# Editing a nanobody against a TusA family sulfurtransferase

The target is a sulfurtransferase TusA family protein from Candidatus Bathyarchaeota archaeon.

Target sequence: MDRLILDARGKMCPWPVLLTSEKLKTIDSGALIEVIVDYPPAKENVVRFAEMKGHVVVDVKEENGQWRIIIKKS

Starting nanobody, numbered sequentially along its chain: QVQLVESGGGLVQAGGSLRLSCAASERIDSMYGMGWFRQAPGKEREFVAAIQIKRGPTDYADSVKGRFTISRDNNKNTISLQMNSLKPEDTAVYYCAAITIKNYDGRPEFYFHWGQGTQVTVSS

None of these binders was made or assayed; all structures and binding effects are predictions.

## F112->Y

The edit F112->Y in the binder's CDR3 sharply decreases predicted affinity. F112 lies against target V17, L18, S21 and F49, a mostly nonpolar helical surface, whereas the tyrosine design cannot be placed reliably on the target. The added hydroxyl may lack room or a hydrogen-bond partner there. The starting nanobody remains the working design.

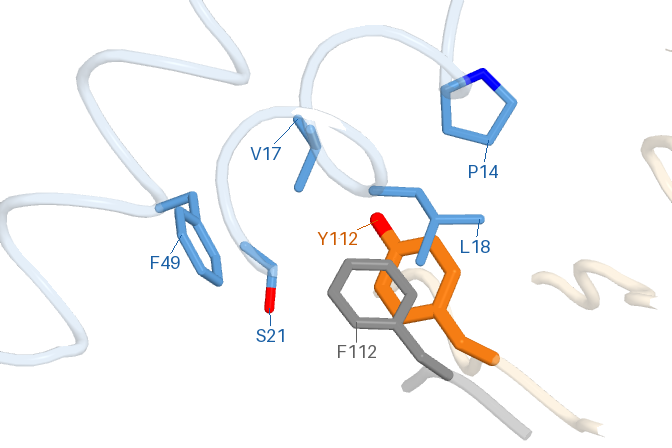
F112->Y, with the old side chain in gray, the new one in orange, and target P14, V17, L18, S21 and F49 in blue. These views use one predicted model apiece and draw its polar contacts as dashes; only those that persist from model to model count as bonds in the text.

## P57->V

With P57->V in CDR2, the design ranks about the same. Proline and valine both rest against target M12, so either small nonpolar side chain seems adequate. The salt bridge from binder D59 to target K11 disappears without an evident net cost. The edit is not kept.

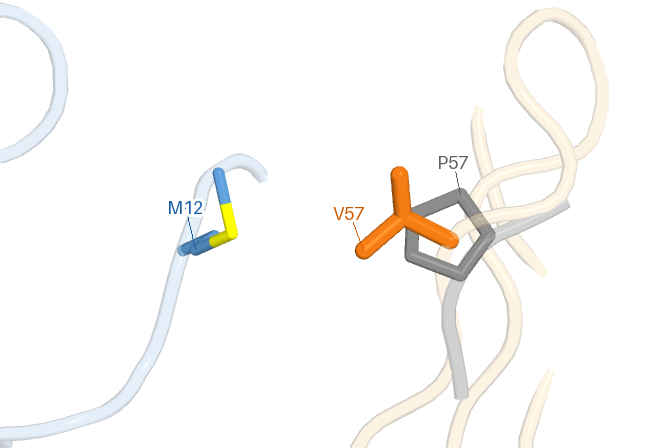
P57->V beside target M12.

## G35->M + D59->K

Combining G35->M in CDR1 with D59->K in CDR2 is computed to be strongly unfavorable. Beforehand, G35 just grazes target W15 and D59 pairs with target K11; afterward, no dependable binding geometry emerges. Methionine could crowd the tryptophan and the two lysines could repel each other, but these effects cannot be separated. Both edits are dropped.

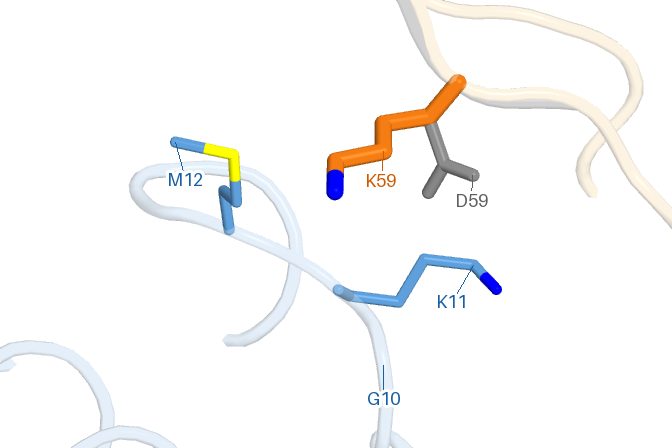
D59->K near target G10, K11 and M12, with the variant superimposed on the earlier design's pose.

## Y32->D

The predicted effect of Y32->D in CDR1 is large and positive. Y32 lies against target C13 and P14, while the shorter aspartate only brushes P14. Elsewhere, binder R45 comes close to target K25, which carries the same charge. These contacts do not explain the gain. The design with D32 becomes the working design.

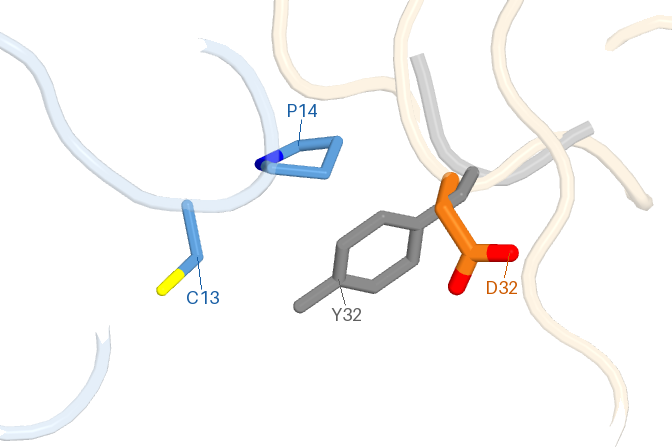
Y32->D beside target C13 and P14.

## D59->Y

The design carrying D59->Y in CDR2 ranks worse. Tyrosine keeps the contact with target K11 but gives up the salt bridge, instead reaching target W15 and hydrogen-bonding to the backbone of target M12. In the binder's framework, F47 gains target L19 and F37 loses target W15. The new interactions apparently do not repay those lost, and the working design is unchanged.

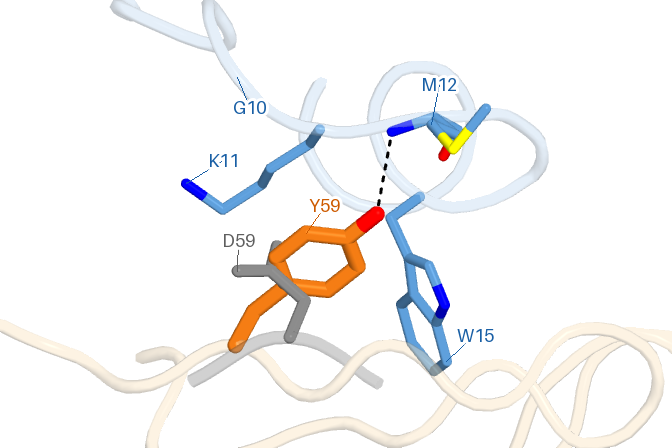
D59->Y with target G10, K11, M12 and W15.

## Q52->V

The CDR2 edit Q52->V leaves predicted affinity essentially unchanged. Glutamine hydrogen-bonds to the backbone of target C13, whereas valine only skims target M12, C13 and W15. Binder D59 also loses its packing against target K11. A new hydrogen bond from the backbone of binder I51 to target W15 may offset these losses. Q52 stays.

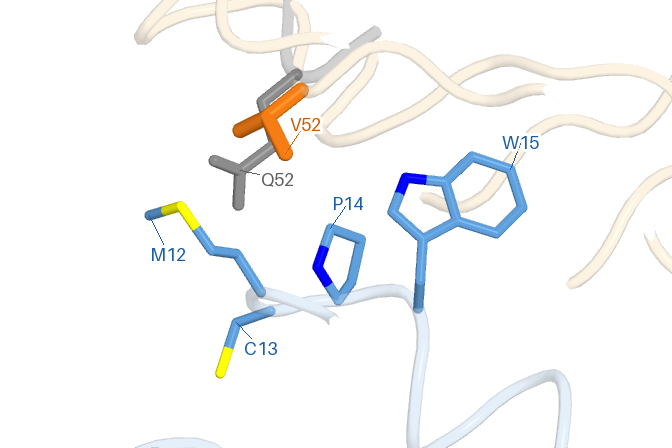
Q52->V with target M12, C13, P14 and W15.

## D59->Y + P108->S

When D59->Y in CDR2 is joined by P108->S in CDR3, predicted affinity decreases greatly. Y59 makes the same contacts as it does alone. P108 has only a glancing contact with target M52, and serine sits just as lightly by target N45 and M52. Binder F37 again loses target W15, and binder W114 now loses target L18. Since the pair fares worse than D59->Y alone, serine probably adds a cost, perhaps by loosening a loop that proline stiffens. The pair is discarded.

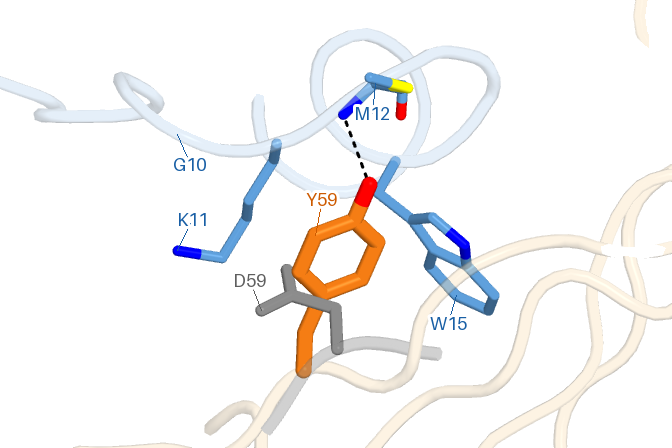
D59->Y in the paired design, with target G10, K11, M12 and W15.

## G35->L + Q52->L

Introducing G35->L in CDR1 and Q52->L in CDR2 has a strongly negative predicted effect. L35 presses against target W15 and L18, where glycine made almost no contact. L52 meets target M12 and W15 but loses the hydrogen bond to the backbone of target C13. Meanwhile, binder F37 loses target W15 and binder E44 loses target T26. The leucines may displace existing packing, although neither can be singled out, and neither is kept.

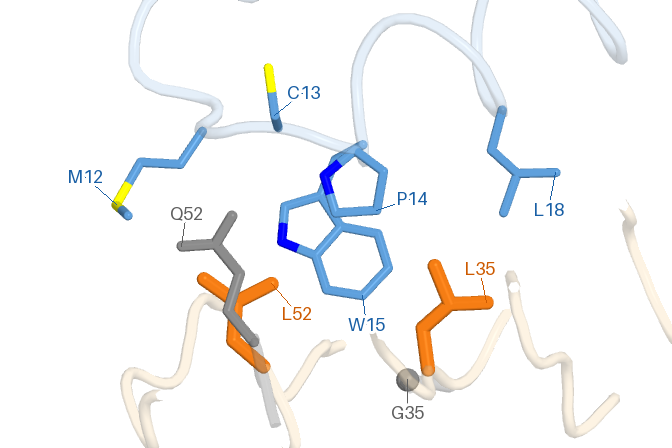
G35->L + Q52->L with target M12, C13, P14, W15 and L18.

## G33->D

In CDR1, G33->D is computed to be highly unfavorable. Glycine scarcely meets target P14 and W15, while aspartate lies directly against them, probably a costly place for a charged group. Target E22 also exchanges its salt bridge with binder R45 for a hydrogen bond with binder W114. The working design keeps G33.

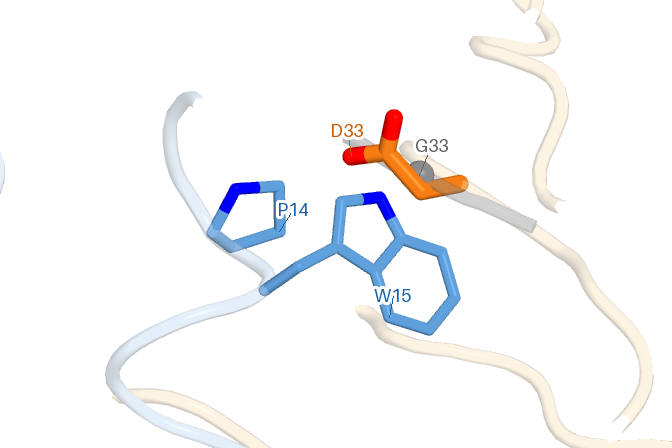
G33->D beside target P14 and W15.

## G33->V

At the same position, G33->V ranks far worse than the working design and is set aside. The valine design has no reliably modelled complex. Because charged and nonpolar replacements both fare badly, the likelier common cause is a lack of space beside target P14 and W15, or a backbone shape that needs glycine.

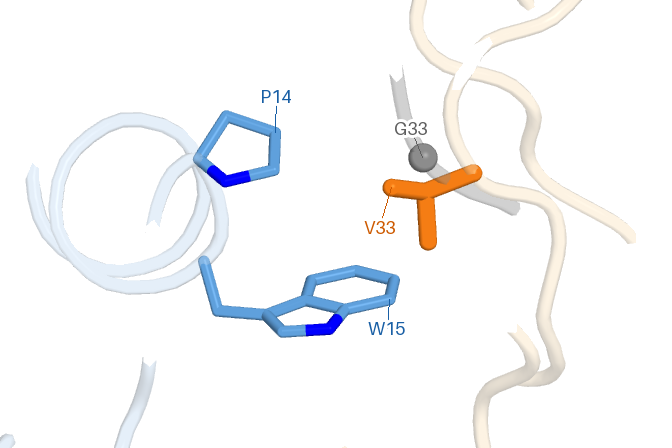
G33->V beside target P14 and W15.

## G35->L + R107->K

Predicted affinity decreases steeply with G35->L in CDR1 plus R107->K in CDR3. In the working design, G35 sits at the edge of target W15 and R107 leans on target M52; the edited binder has no trustworthy placement and is dropped. Three designs that enlarge residue 35 have now fared badly. This suggests tight space, although each also carries a second edit.

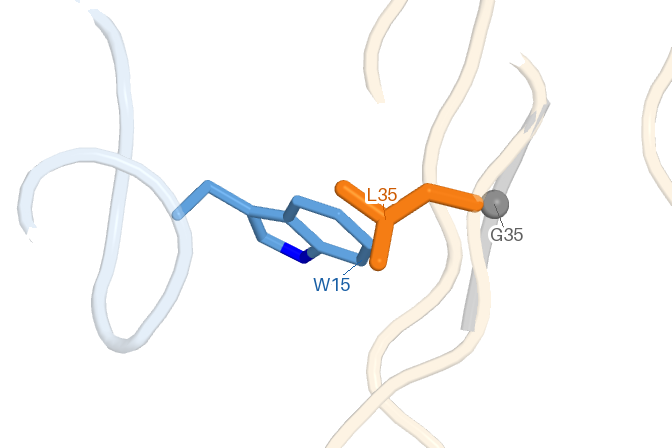
G35->L near target W15, with the variant overlaid on the earlier design's pose.

## D59->E

Lengthening the CDR2 acid through D59->E has a negative predicted effect. Glutamate contacts target K11 and M12 and hydrogen-bonds to the M12 backbone, but the salt bridge to K11 is gone. Binder E44 also loses target T26. An extra methylene seems to redirect the carboxylate, so conserving charge need not conserve an interaction. The edit is not adopted.

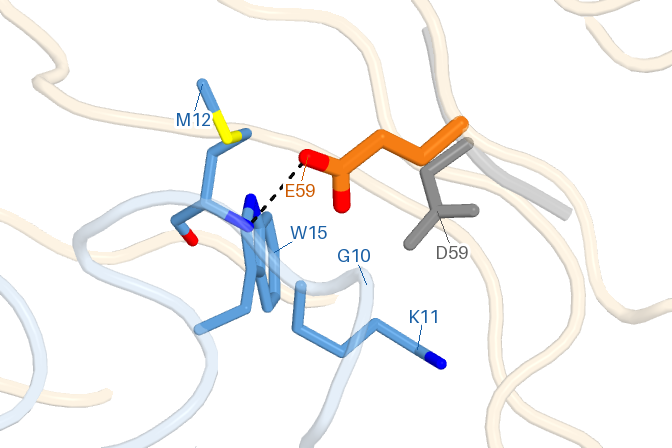
D59->E with target G10, K11, M12 and W15.

## D59->Y + I99->A

The design with D59->Y in CDR2 and I99->A in CDR3 ranks better. Y59 again trades the salt bridge for packing against target K11 and W15 and a hydrogen bond to the backbone of target M12. I99 spans target P14, W15 and L18, while alanine retains only P14. Other binder residues gain contacts: D32 settles against target P14, Q52 hydrogen-bonds to target W15, and I101 reaches target N45.

Since D59->Y alone is unfavorable in the same background, I99->A appears to tip the balance, perhaps by making room around target W15. Whether it would help without tyrosine is unknown. Both edits enter the working design.

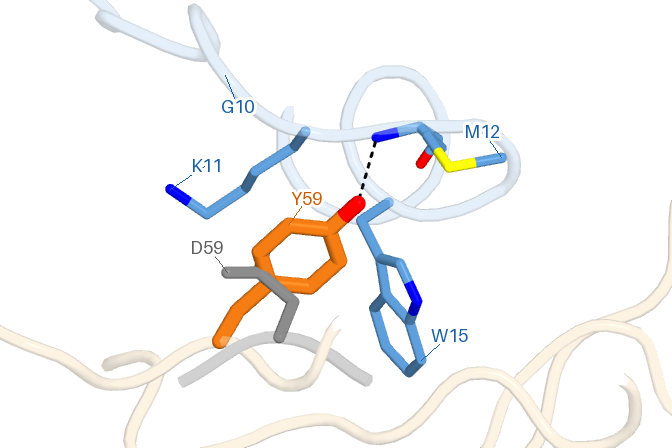
D59->Y in the design that also carries I99->A, with target G10, K11, M12 and W15.

## A50->G

Predicted affinity increases with A50->G in CDR2. Alanine rests against target W15, and glycine hardly touches it. That tryptophan now meets binder F47 and hydrogen-bonds to the backbone of binder I51 in place of binder Q52. Binder F37 gains target E22, though binder E44 loses its salt bridge to target K23. Removing the methyl group plausibly lets the tryptophan seat more closely. G50 is carried forward.

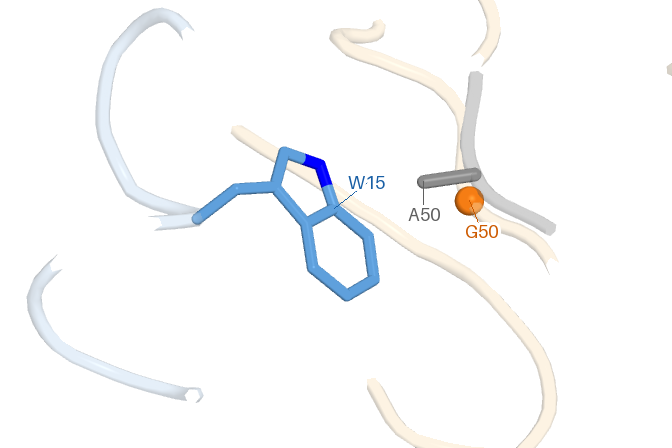
A50->G beside target W15.

## G50->I

Placing a branched side chain at this position, G50->I, is computed to be unfavorable. Isoleucine contacts target K11 and W15, but several of the preceding changes reverse: binder F47 leaves target W15 and binder F37 leaves target E22. Glycine outranks both alanine and isoleucine, suggesting that open space here is worth more than direct contact. The working design keeps G50.

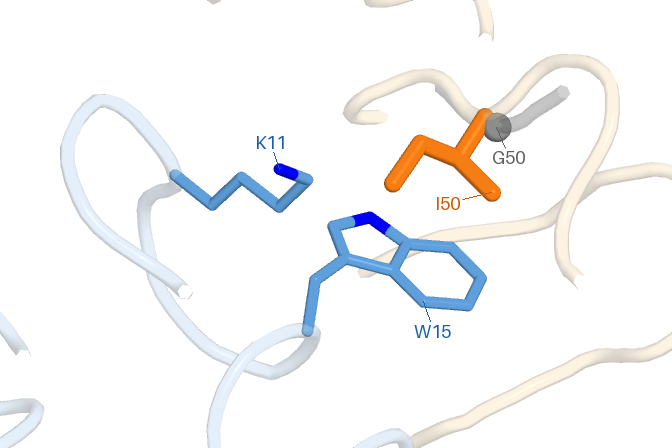
G50->I with target K11 and W15.

## F110->Q

For F110->Q in CDR3, the predicted effect is strongly negative. The phenyl ring covers target V17, N45, F49 and M52, whereas glutamine finds no lasting contact. Binder P108 also loses target R48, and binder I51 loses its hydrogen bond to target W15. A flexible, polar amide seems a poor match for this largely hydrophobic patch, and F110 stays.

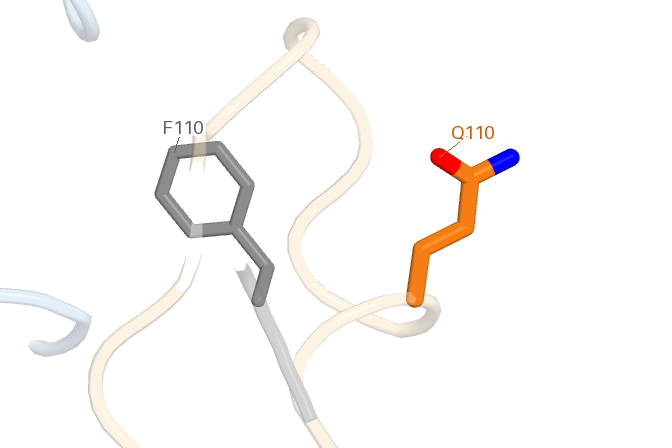
F110->Q, with the old binder superimposed on the new pose and no target residue near enough to be drawn.

## Q52->P

With Q52->P in CDR2, the design ranks worse. Glutamine lies against target M12 and hydrogen-bonds to the backbone of target C13; proline makes no consistent contact. The backbone hydrogen bond from neighboring binder I51 to target W15 also disappears. Valine was tolerated in an earlier background, so proline's constraint on the backbone may matter more than the missing amide. The edit is dropped.

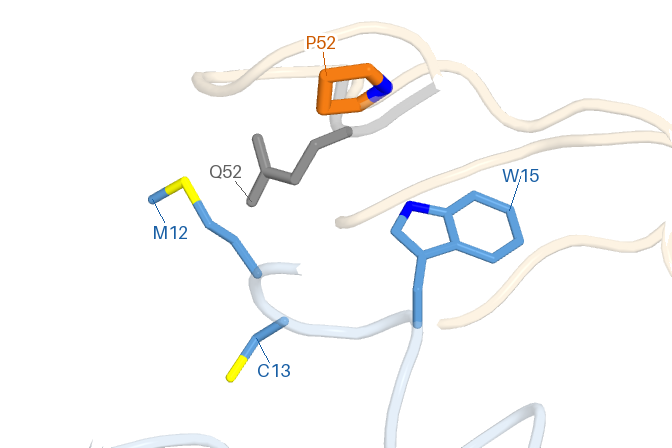
Q52->P with target M12, C13 and W15.

## Y59->F + F110->I

Together, Y59->F in CDR2 and F110->I in CDR3 greatly decrease predicted affinity. F59 still lies against target K11 and W15 but has no hydroxyl to bond with the backbone of target M12. I110 holds target V17 and F49 while losing N45 and M52. Either loss could account for the decrease, and neither edit is retained.

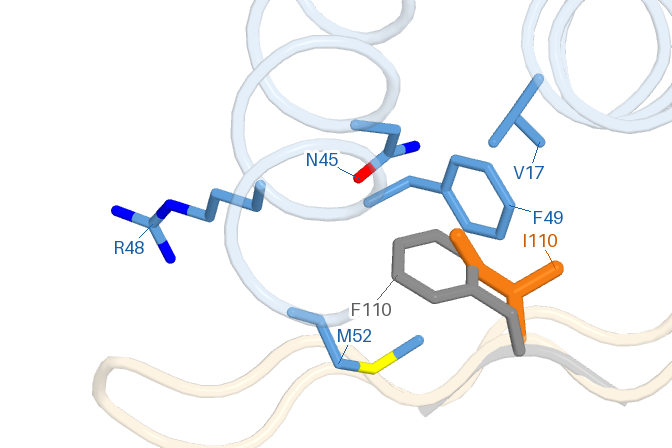
F110->I with target V17, N45, R48, F49 and M52.

## Y59->F + F110->V

The combination Y59->F + F110->V is computed to be very unfavorable. F59 again lacks the hydrogen bond, V110 reaches only target V17, and binder I101 loses target N45. Smaller aliphatic side chains seem unable to cover the ring's patch, but the shared Y59->F edit prevents assigning the cost to position 110 alone. The working design stands.

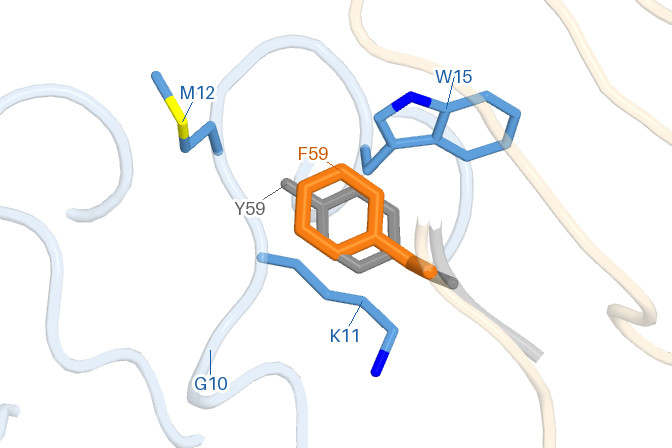
Y59->F with target G10, K11, M12 and W15.

## Y32->D + A50->G + D59->Y + I99->A

The best design overall carries these four edits. It ranks far better than the starting nanobody, and its interface is predicted with confidence.

Final sequence: QVQLVESGGGLVQAGGSLRLSCAASERIDSMDGMGWFRQAPGKEREFVAGIQIKRGPTYYADSVKGRFTISRDNNKNTISLQMNSLKPEDTAVYYCAAATIKNYDGRPEFYFHWGQGTQVTVSS

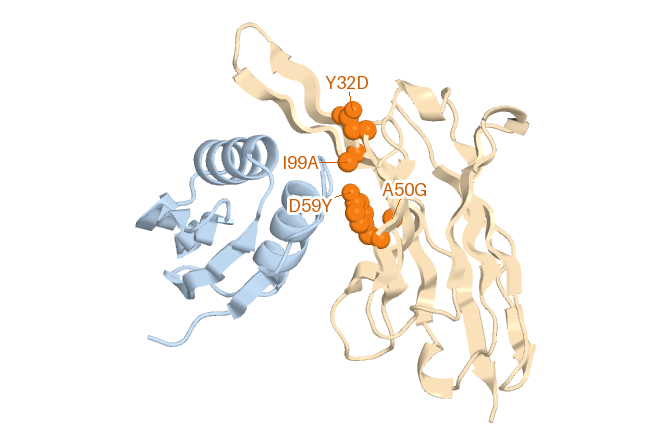
The whole final complex, with the target in pale blue, the binder in pale orange, and side chains that differ from the start as orange spheres.

## What this target wants from a binder

On the target's helical face, the predictions favor phenylalanine at binder positions 110 and 112. Both rings meet target V17 and F49, and a more polar replacement, Q110 or Y112, is very costly. Binder framework residues F37, F47, R45 and W114 extend the interface across target W15, L18, L19 and E22.

Around target P14 and W15, the predictions favor room: glycine at binder positions 33 and 50, probably glycine at 35, and alanine at 99 when 59 is tyrosine. That tyrosine packs against target K11 and W15 and hydrogen-bonds to the M12 backbone, but it is favored only alongside binder A99. With I99, aspartate at 59 outranks both tyrosine and glutamate. Aspartate is also strongly preferred to tyrosine at binder position 32, for reasons the contacts leave open.

Binder positions 52 and 57 tolerate valine in the backgrounds tried. The predictions argue against proline at 52, against replacing the phenylalanines at 110 and 112, probably against serine at 108, and against filling the space near target W15 simply to add contacts.